Substitutions in a minibinder against a DUF2808 domain-containing protein

The target is a DUF2808 domain-containing protein from Acaryochloris.

Target sequence: MTTEVKSGVAMAVKARIFGSLVASLAAFVPSATQAVQLADGTVHFVGVPRLLQARTTNKDAGDFGATYYFTLSVPDDAGEPLQRVMFEQREGLNRVKFLPQRTRAFADQRRRQPVIPSDVQIDEQGRVSVWFDPPIAPGETLVVGLRPRRNPYTDGVYLFGVTAFPAGEKSQGQFLGFGRLHFYDNFRFHSAW

Starting binder: QLPGFDFDGLSAETLEELYARYGDDPAAFLAALREAARDKPELDDDDARGIAIVILKYYRRQQ

Backbone model:
Amino acid sequence: MTTEVKSGVAMAVKARIFGSLVASLAAFVPSATQAVQLADGTVHFVGVPRLLQARTTNKDAGDFGATYYFTLSVPDDAGEPLQRVMFEQREGLNRVKFLPQRTRAFADQRRRQPVIPSDVQIDEQGRVSVWFDPPIAPGETLVVGLRPRRNPYTDGVYLFGVTAFPAGEKSQGQFLGFGRLHFYDNFRFHSAW
Amino acid sequence: QLPGFDFDGLSAETLEELYARYGDDPAAFLAALREAARDKPELDDDDARGIAIVILKYYRRQQ
């Protein structure tokens, strides 16, 4: 009766309190609608945005006047608004060059057709970053229209990696996958005629 | 003969002349095409390669 039992109960009570704190932390499942800020100050999405579609308005190799539309969903539980989307061509026999000043974007079709003011930057590797101010809210559908100078000259499959970034100074990008575009030979219309 | 191809200042006539001279040697054709594209500000070496592929493919279909 006098041995370890009372001391064990005190240790067991602390262990149960510790276990309860662990269970309490587990019961503190972060709301799916809140961003996760890690100990190093980086900001991440909770609910990951999705790349829903990539399409072109003109699939003729070498042709002018196309717009490449990328449709993204920012889920209700993203936890942070989407501030930036980055596009990188990862596949294709000819490098597409974009006109950053002709980039367009639309958010959510429920009420307004906002003209999304954006900063658009092309880096030395040709990656296109599109910025949103204000950022795109959770629950929105974002459409980004990129304007190539012209379609690639060679037919075939072109893959564009798409990365979304939450708002914040130390935001971390989330790779969403590849937008796939397919261009076809059009020997009839490579000229202005 | 090329049906009105014009790749940002590389005329159909220029492309036909280069193909006539170098078309049996794809590497030489590409090198010549890159040289012809050198003073075209909208074209780089990757574009010249893409154009070479299109032209070589076009003439193969004519055979």

All structures and binding effects here are computed rather than measured, and may be mistaken.

The first step combines F5D, D8R and L43K, all in binder loops. Phe5 rests on target Phe187, Asp8 forms salt bridges with target Arg149 and Arg150 and a hydrogen bond with Tyr153, and Leu43 grazes Tyr153. It would seem that the trio leaves predicted affinity far lower. No reliable bound structure emerges. An arginine facing arginines is a plausible cause, but so is charge replacing either hydrophobic side chain.

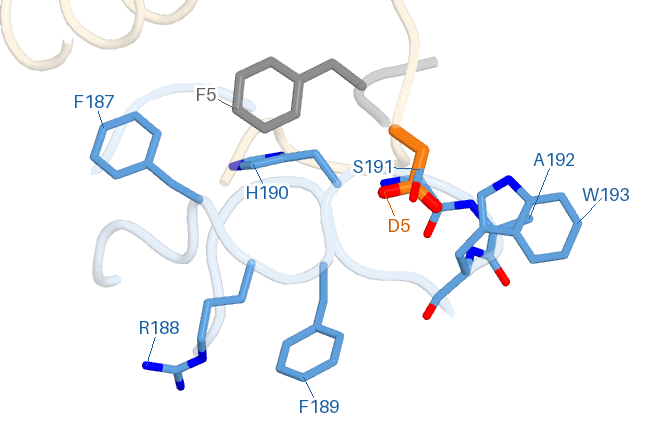
F5D near target Phe187 to Trp193, overlaid on the earlier design's placement, with the old side chain gray, the new one orange and target residues blue. Only one of the repeated predictions is pictured each time, with dashes for its possible hydrogen bonds; only those that persist from model to model count as bonds in the text.

The starting design remains the incumbent and receives D6T and Y58D. Loop residue Asp6 only brushes target Arg150, while Tyr58, in helix 3, lies against target Phe187. The modelled result is a loss in affinity. The variant cannot be placed with confidence. Aspartate is a poor substitute for a ring beside phenylalanine, though D6T may contribute too.

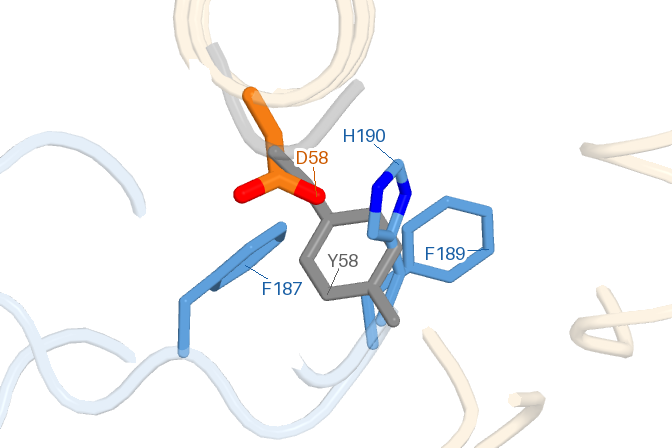
Y58D with target Phe187, Phe189 and His190.

I51Y changes a helix 3 residue that sits against target Tyr153. The predicted binding outlook is strongly negative. No dependable complex results, which suggests that the space beside Tyr153 fits a branched aliphatic side chain but not a longer, rigid ring.

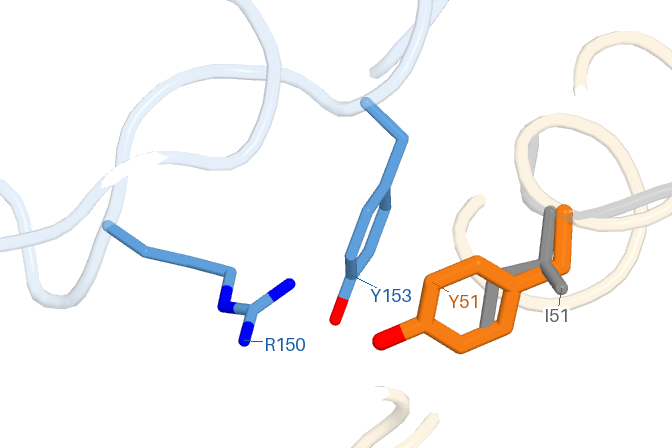
I51Y overlaid on the earlier design's placement, with target Arg150 and Tyr153.

L43A shortens the binder leucine at the edge of target Tyr153. This appears to leave computed affinity much lower. The binding arrangement becomes uncertain, and so faint an original contact does not explain that. Leu43 may instead support the shape of its own loop.

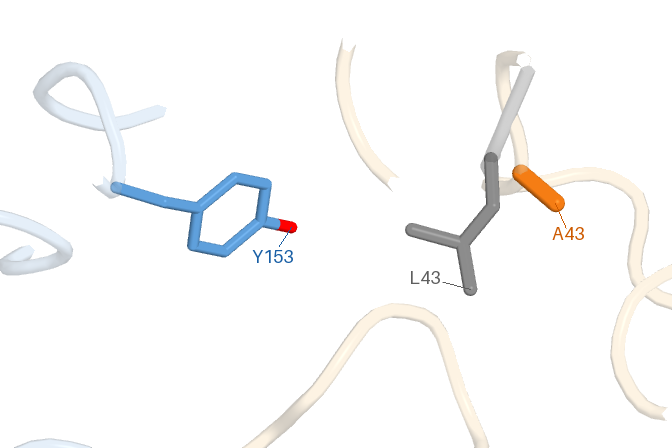
L43A overlaid on the earlier design's placement, beside target Tyr153.

The next step joins D8R, D44P and D46H. Binder Asp8 pairs with target Arg149 and Arg150, loop residue Asp44 pairs with target Lys97, and Asp46 in helix 3 hydrogen-bonds to target Asn94 and the backbone of Arg95. Against the target, the variant shows a large predicted loss in affinity. It has no well-defined position. Removing several acids from a basic surface probably hurts, and proline may distort the loop, but the effects cannot be separated.

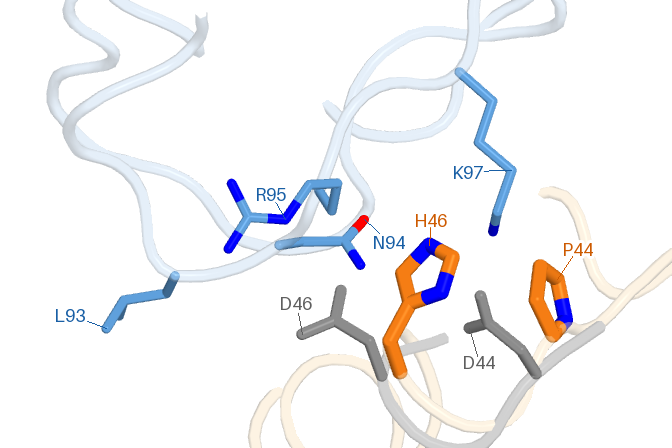
D46H and D44P overlaid on the earlier design's placement, with target Leu93, Asn94, Arg95 and Lys97.

E42D and D47N come together. Binder loop residue Glu42 lies along target Arg149 and forms a salt bridge with it. Asp47, in helix 3, hydrogen-bonds to target Asn94, pairs with Lys97 and contacts Tyr153. The expected effect on binding is negative. Asp42 preserves the Arg149 interactions, but Asn47 only skims its neighbours. Binder Asp46 loses its bond to Asn94, and Phe5 and Val54 leave target Phe187, despite new contacts from Val54 to Phe189 and a backbone hydrogen bond between Asp6 and Arg150. The missing charge at 47 is the likelier cause, though it is not tested alone.

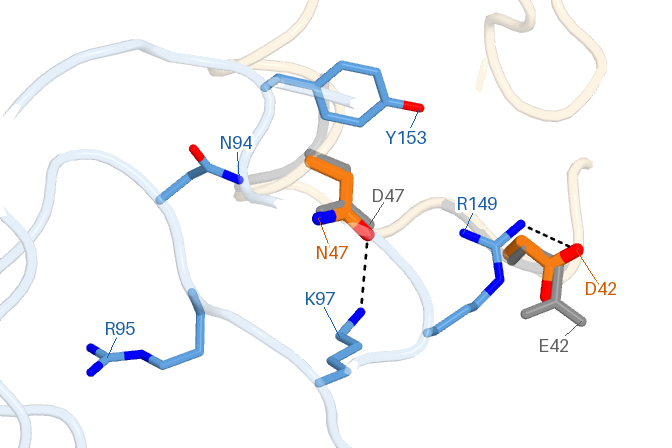
D47N and E42D with target Asn94, Arg95, Lys97, Arg149 and Tyr153.

D8Q neutralizes the binder acid at target Arg149 and Arg150, while K57R replaces the helix 3 lysine that bridges target Asp155 and Asp185. The pair seems to lower predicted affinity. No trustworthy complex is obtained. Glutamine cannot form salt bridges, and arginine keeps the charge at 57 but changes its shape, so either could be responsible.

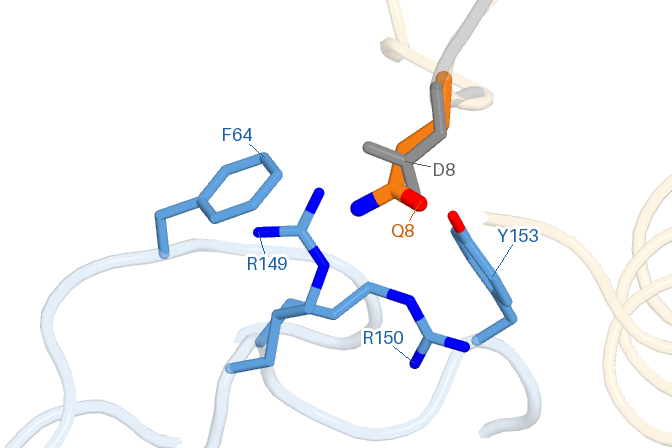
D8Q with target Phe64, Arg149, Arg150 and Tyr153.

D46E and D47E lengthen the helix 3 acids that both hydrogen-bond to target Asn94, with Asp46 also reaching the Arg95 backbone and Asp47 reaching Lys97 and Tyr153. The calculation gives a loss in affinity. The binder docks differently: Glu46 keeps the Arg95 bond and meets Tyr153, while Glu47 pairs with Lys97 and Arg150. Neither bonds to Asn94, suggesting that length matters here as well as charge.

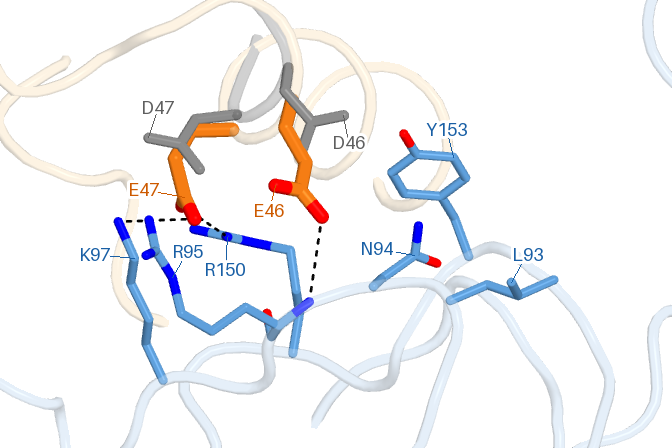
D47E and D46E, with the old binder overlaid on the new placement, near target Leu93, Asn94, Arg95, Lys97, Arg150 and Tyr153.

Another step combines D8Y, E42Q and Y58W. Binder Asp8 and Glu42 both pair with target Arg149, and Tyr58 covers target Phe187. The modelled outlook for binding is very unfavorable. The variant finds no convincing placement. Stripping both acids from Arg149 may be too much, and the larger rings at 8 and 58 may not fit.

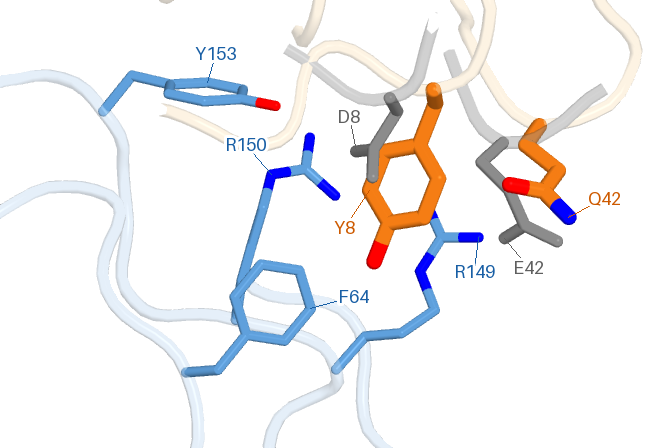
D8Y and E42Q with target Phe64, Arg149, Arg150 and Tyr153.

D44E adds a methylene to the binder's loop partner for target Lys97. It would seem from the prediction that affinity falls sharply. The complex is left unresolved. Since the charge is unchanged, aspartate's shorter reach, or its ability to stabilize the turn into helix 3, may be what matters.

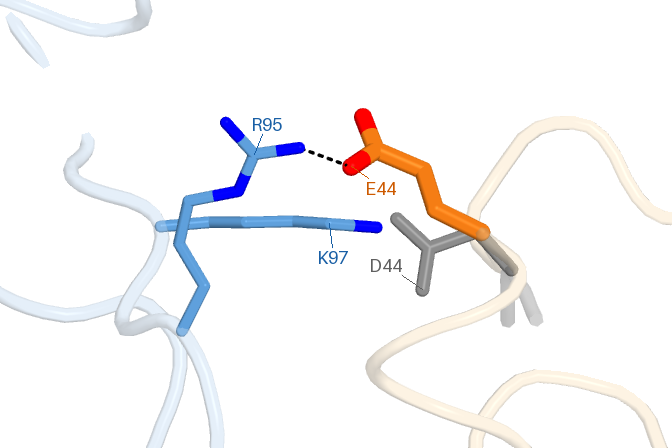
D44E with target Arg95 and Lys97.

E42D returns, now with R49D. Binder Glu42 pairs with target Arg149, and Arg49 in helix 3 donates a hydrogen bond to the backbone of target Leu93. This variant registers a computed loss in affinity. Its placement is unreliable. Asp42 could still reach Arg149 earlier, so suspicion leans toward Asp49, which cannot donate that bond, although E42D has never been tried alone.

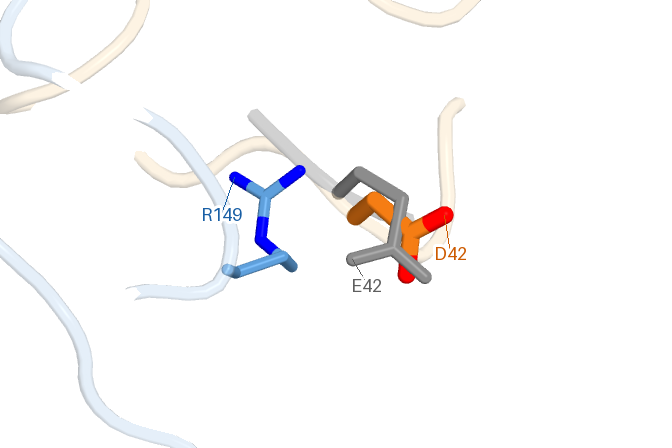
E42D beside target Arg149.

L43F puts a ring where the binder's leucine lightly touches target Tyr153. The binding forecast is negative. Again there is no credible bound structure. Alanine and phenylalanine both fare worse than leucine, so the position may need its particular size and shape.

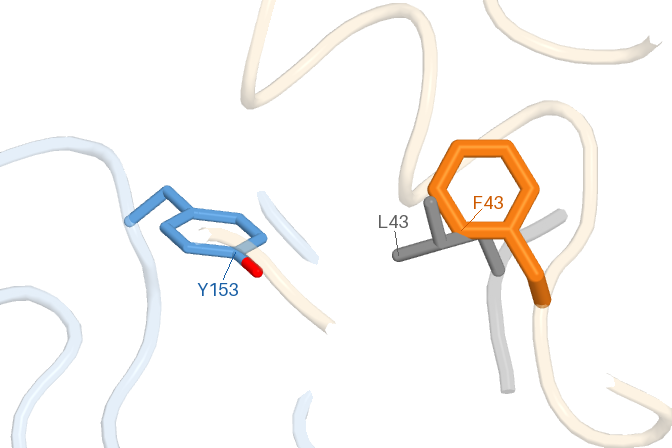
L43F beside target Tyr153.

Still on the starting design, the next step makes D6N, D8E and E42Q. Binder Asp6 brushes target Arg150, Asp8 engages Arg149, Arg150 and Tyr153, and Glu42 pairs with Arg149. Together they appear to leave predicted affinity far higher, and the variant becomes the incumbent. Glu8 retains the salt bridges and the Tyr153 hydrogen bond, Gln42 lies along Arg149 and hydrogen-bonds to it, and Asn6 grazes target His190. Binder Leu43 now settles against Tyr153. Unlike the earlier changes at 8, this one keeps an acid, perhaps letting neighbouring positions shed theirs. No single substitution can take the credit.

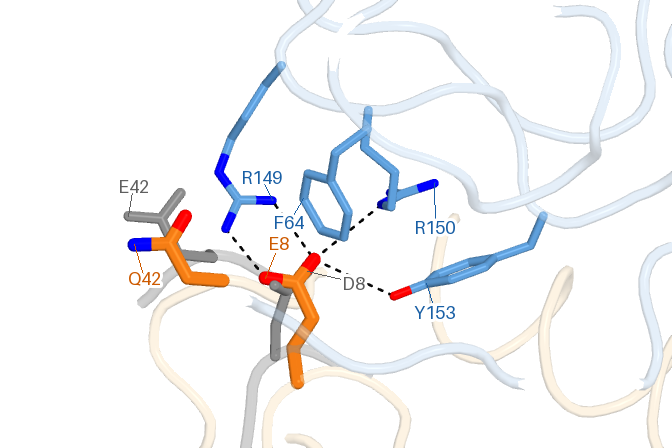
D8E and E42Q with target Phe64, Arg149, Arg150 and Tyr153.

On this new incumbent, F5Y adds a hydroxyl to the loop ring that rests on target Phe187. The model returns a gain in affinity, and the substitution is carried forward. The binder shifts, and Tyr5 nestles among target Ala61, Gly62, Tyr153, Asn186 and Phe187, hydrogen-bonding to the Asn186 backbone. Binder Pro3 reaches Phe187, while Asn6 and Glu8 meet target Phe64. A ring with a polar tip probably anchors this loop more firmly.

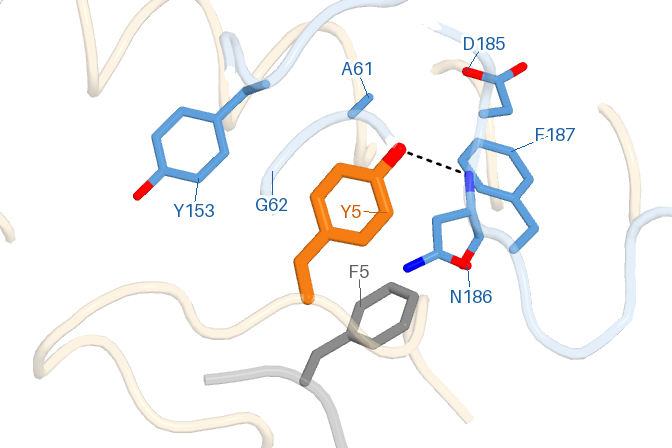
F5Y, with the old binder overlaid on the new placement, among target Ala61, Gly62, Tyr153, Asp185, Asn186 and Phe187.

G50A adds a methyl group in helix 3, where glycine makes only glancing contact with target Tyr153 and Thr154. The predicted binding outlook is neutral, and the incumbent stays. Ala50 fits against target Asn94 and Tyr153, but that extra contact is evidently too little to matter on its own.

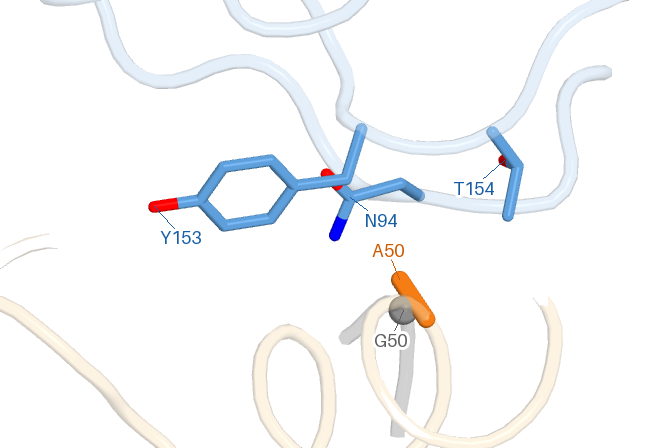
G50A with target Asn94, Tyr153 and Thr154.

G4D and Y58K follow. Binder loop residue Gly4 skims target Asn186 and Arg188, and Tyr58 now lies against both Phe187 and Phe189. The combination looks to leave modelled affinity much lower. Neither new residue holds a lasting contact, and binder Tyr5 loses Ala61, Gly62 and Tyr153, although Glu8 regains a hydrogen bond to Tyr153. Losing the ring at 58 and restricting the backbone next to Tyr5 are both plausible causes.

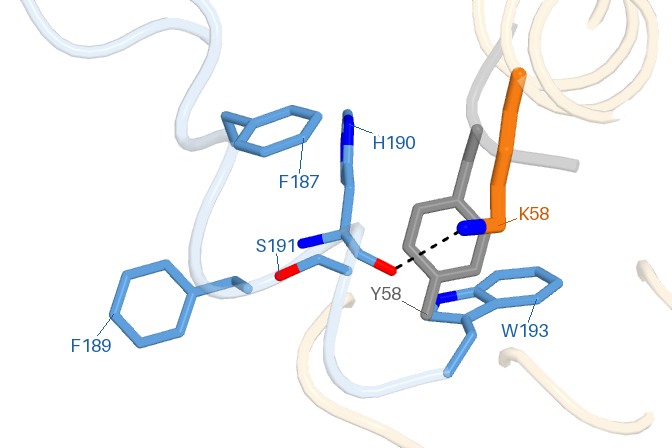
Y58K with target Phe187, Phe189, His190, Ser191 and Trp193.

G50A is then paired with L56R, also in helix 3. Binder Gly50 is marginally in touch with target Tyr153 and Thr154, and Leu56 has no persistent target contact. The pair yields a predicted gain in affinity, and both substitutions are kept. Ala50 again meets Asn94 and Tyr153, binder Asn6 gains a backbone hydrogen bond with Tyr153, and Arg56 makes no stable contact with the target. Since G50A alone was neutral, L56R appears to make the difference, by itself or with Ala50. Its contacts do not explain why, and an effect on the binder's own helix is only a possibility.

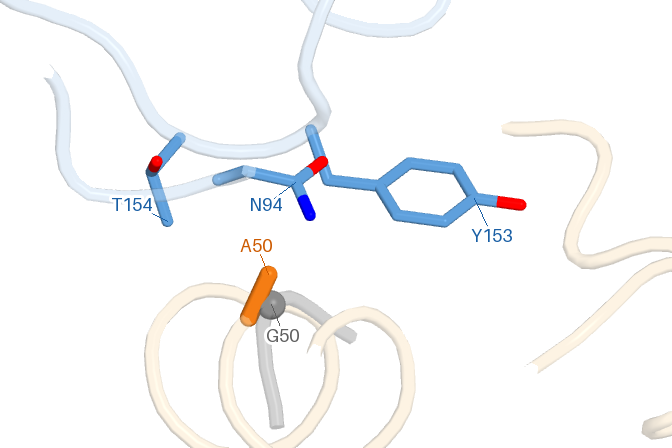
G50A in the paired variant, with target Asn94, Tyr153 and Thr154.

The best design overall carries F5Y, D6N, D8E, E42Q, G50A and L56R. It is predicted to bind far better than the start, with a confidently modelled interface.

Final binder: QLPGYNFEGLSAETLEELYARYGDDPAAFLAALREAARDKPQLDDDDARAIAIVIRKYYRRQQ

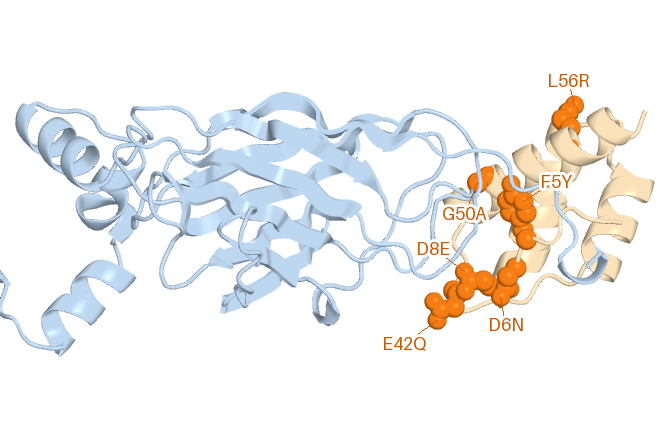
The whole final complex, with the target pale blue, the binder pale orange and side chains that differ from the start shown as orange spheres.

The predictions favor a binder that surrounds target Tyr153 and Phe187 with well-fitted hydrophobic side chains. Tyrosine at binder position 5 touches both and bonds to the target backbone. Leu43 and Ile51 suit the space beside Tyr153, supported by Phe7 and Val54, while Tyr58 covers Phe187 and Phe189. Alanine fits at 50, with a predicted benefit only alongside Arg56.

Around that core, the models favor matched polar groups. Position 8 calls for an acid facing target Arg149 and Arg150, while glutamine serves at 42 when accompanied by Glu8 and Asn6. Short aspartates at 44, 46 and 47 suit target Asn94, Arg95 and Lys97. Binder Arg49 bonds to the Leu93 backbone, and Lys57 and Arg61 meet the target's acidic patch at Asp155 and Asp185.

The predictions argue most directly against alanine or phenylalanine at 43, tyrosine at 51 and glutamate at 44. On evidence from combined substitutions only, they also discourage removing the acid at 8, altering the aspartates at 46 and 47, reversing the charge at 49, or putting charged residues in place of the rings at 5 and 58.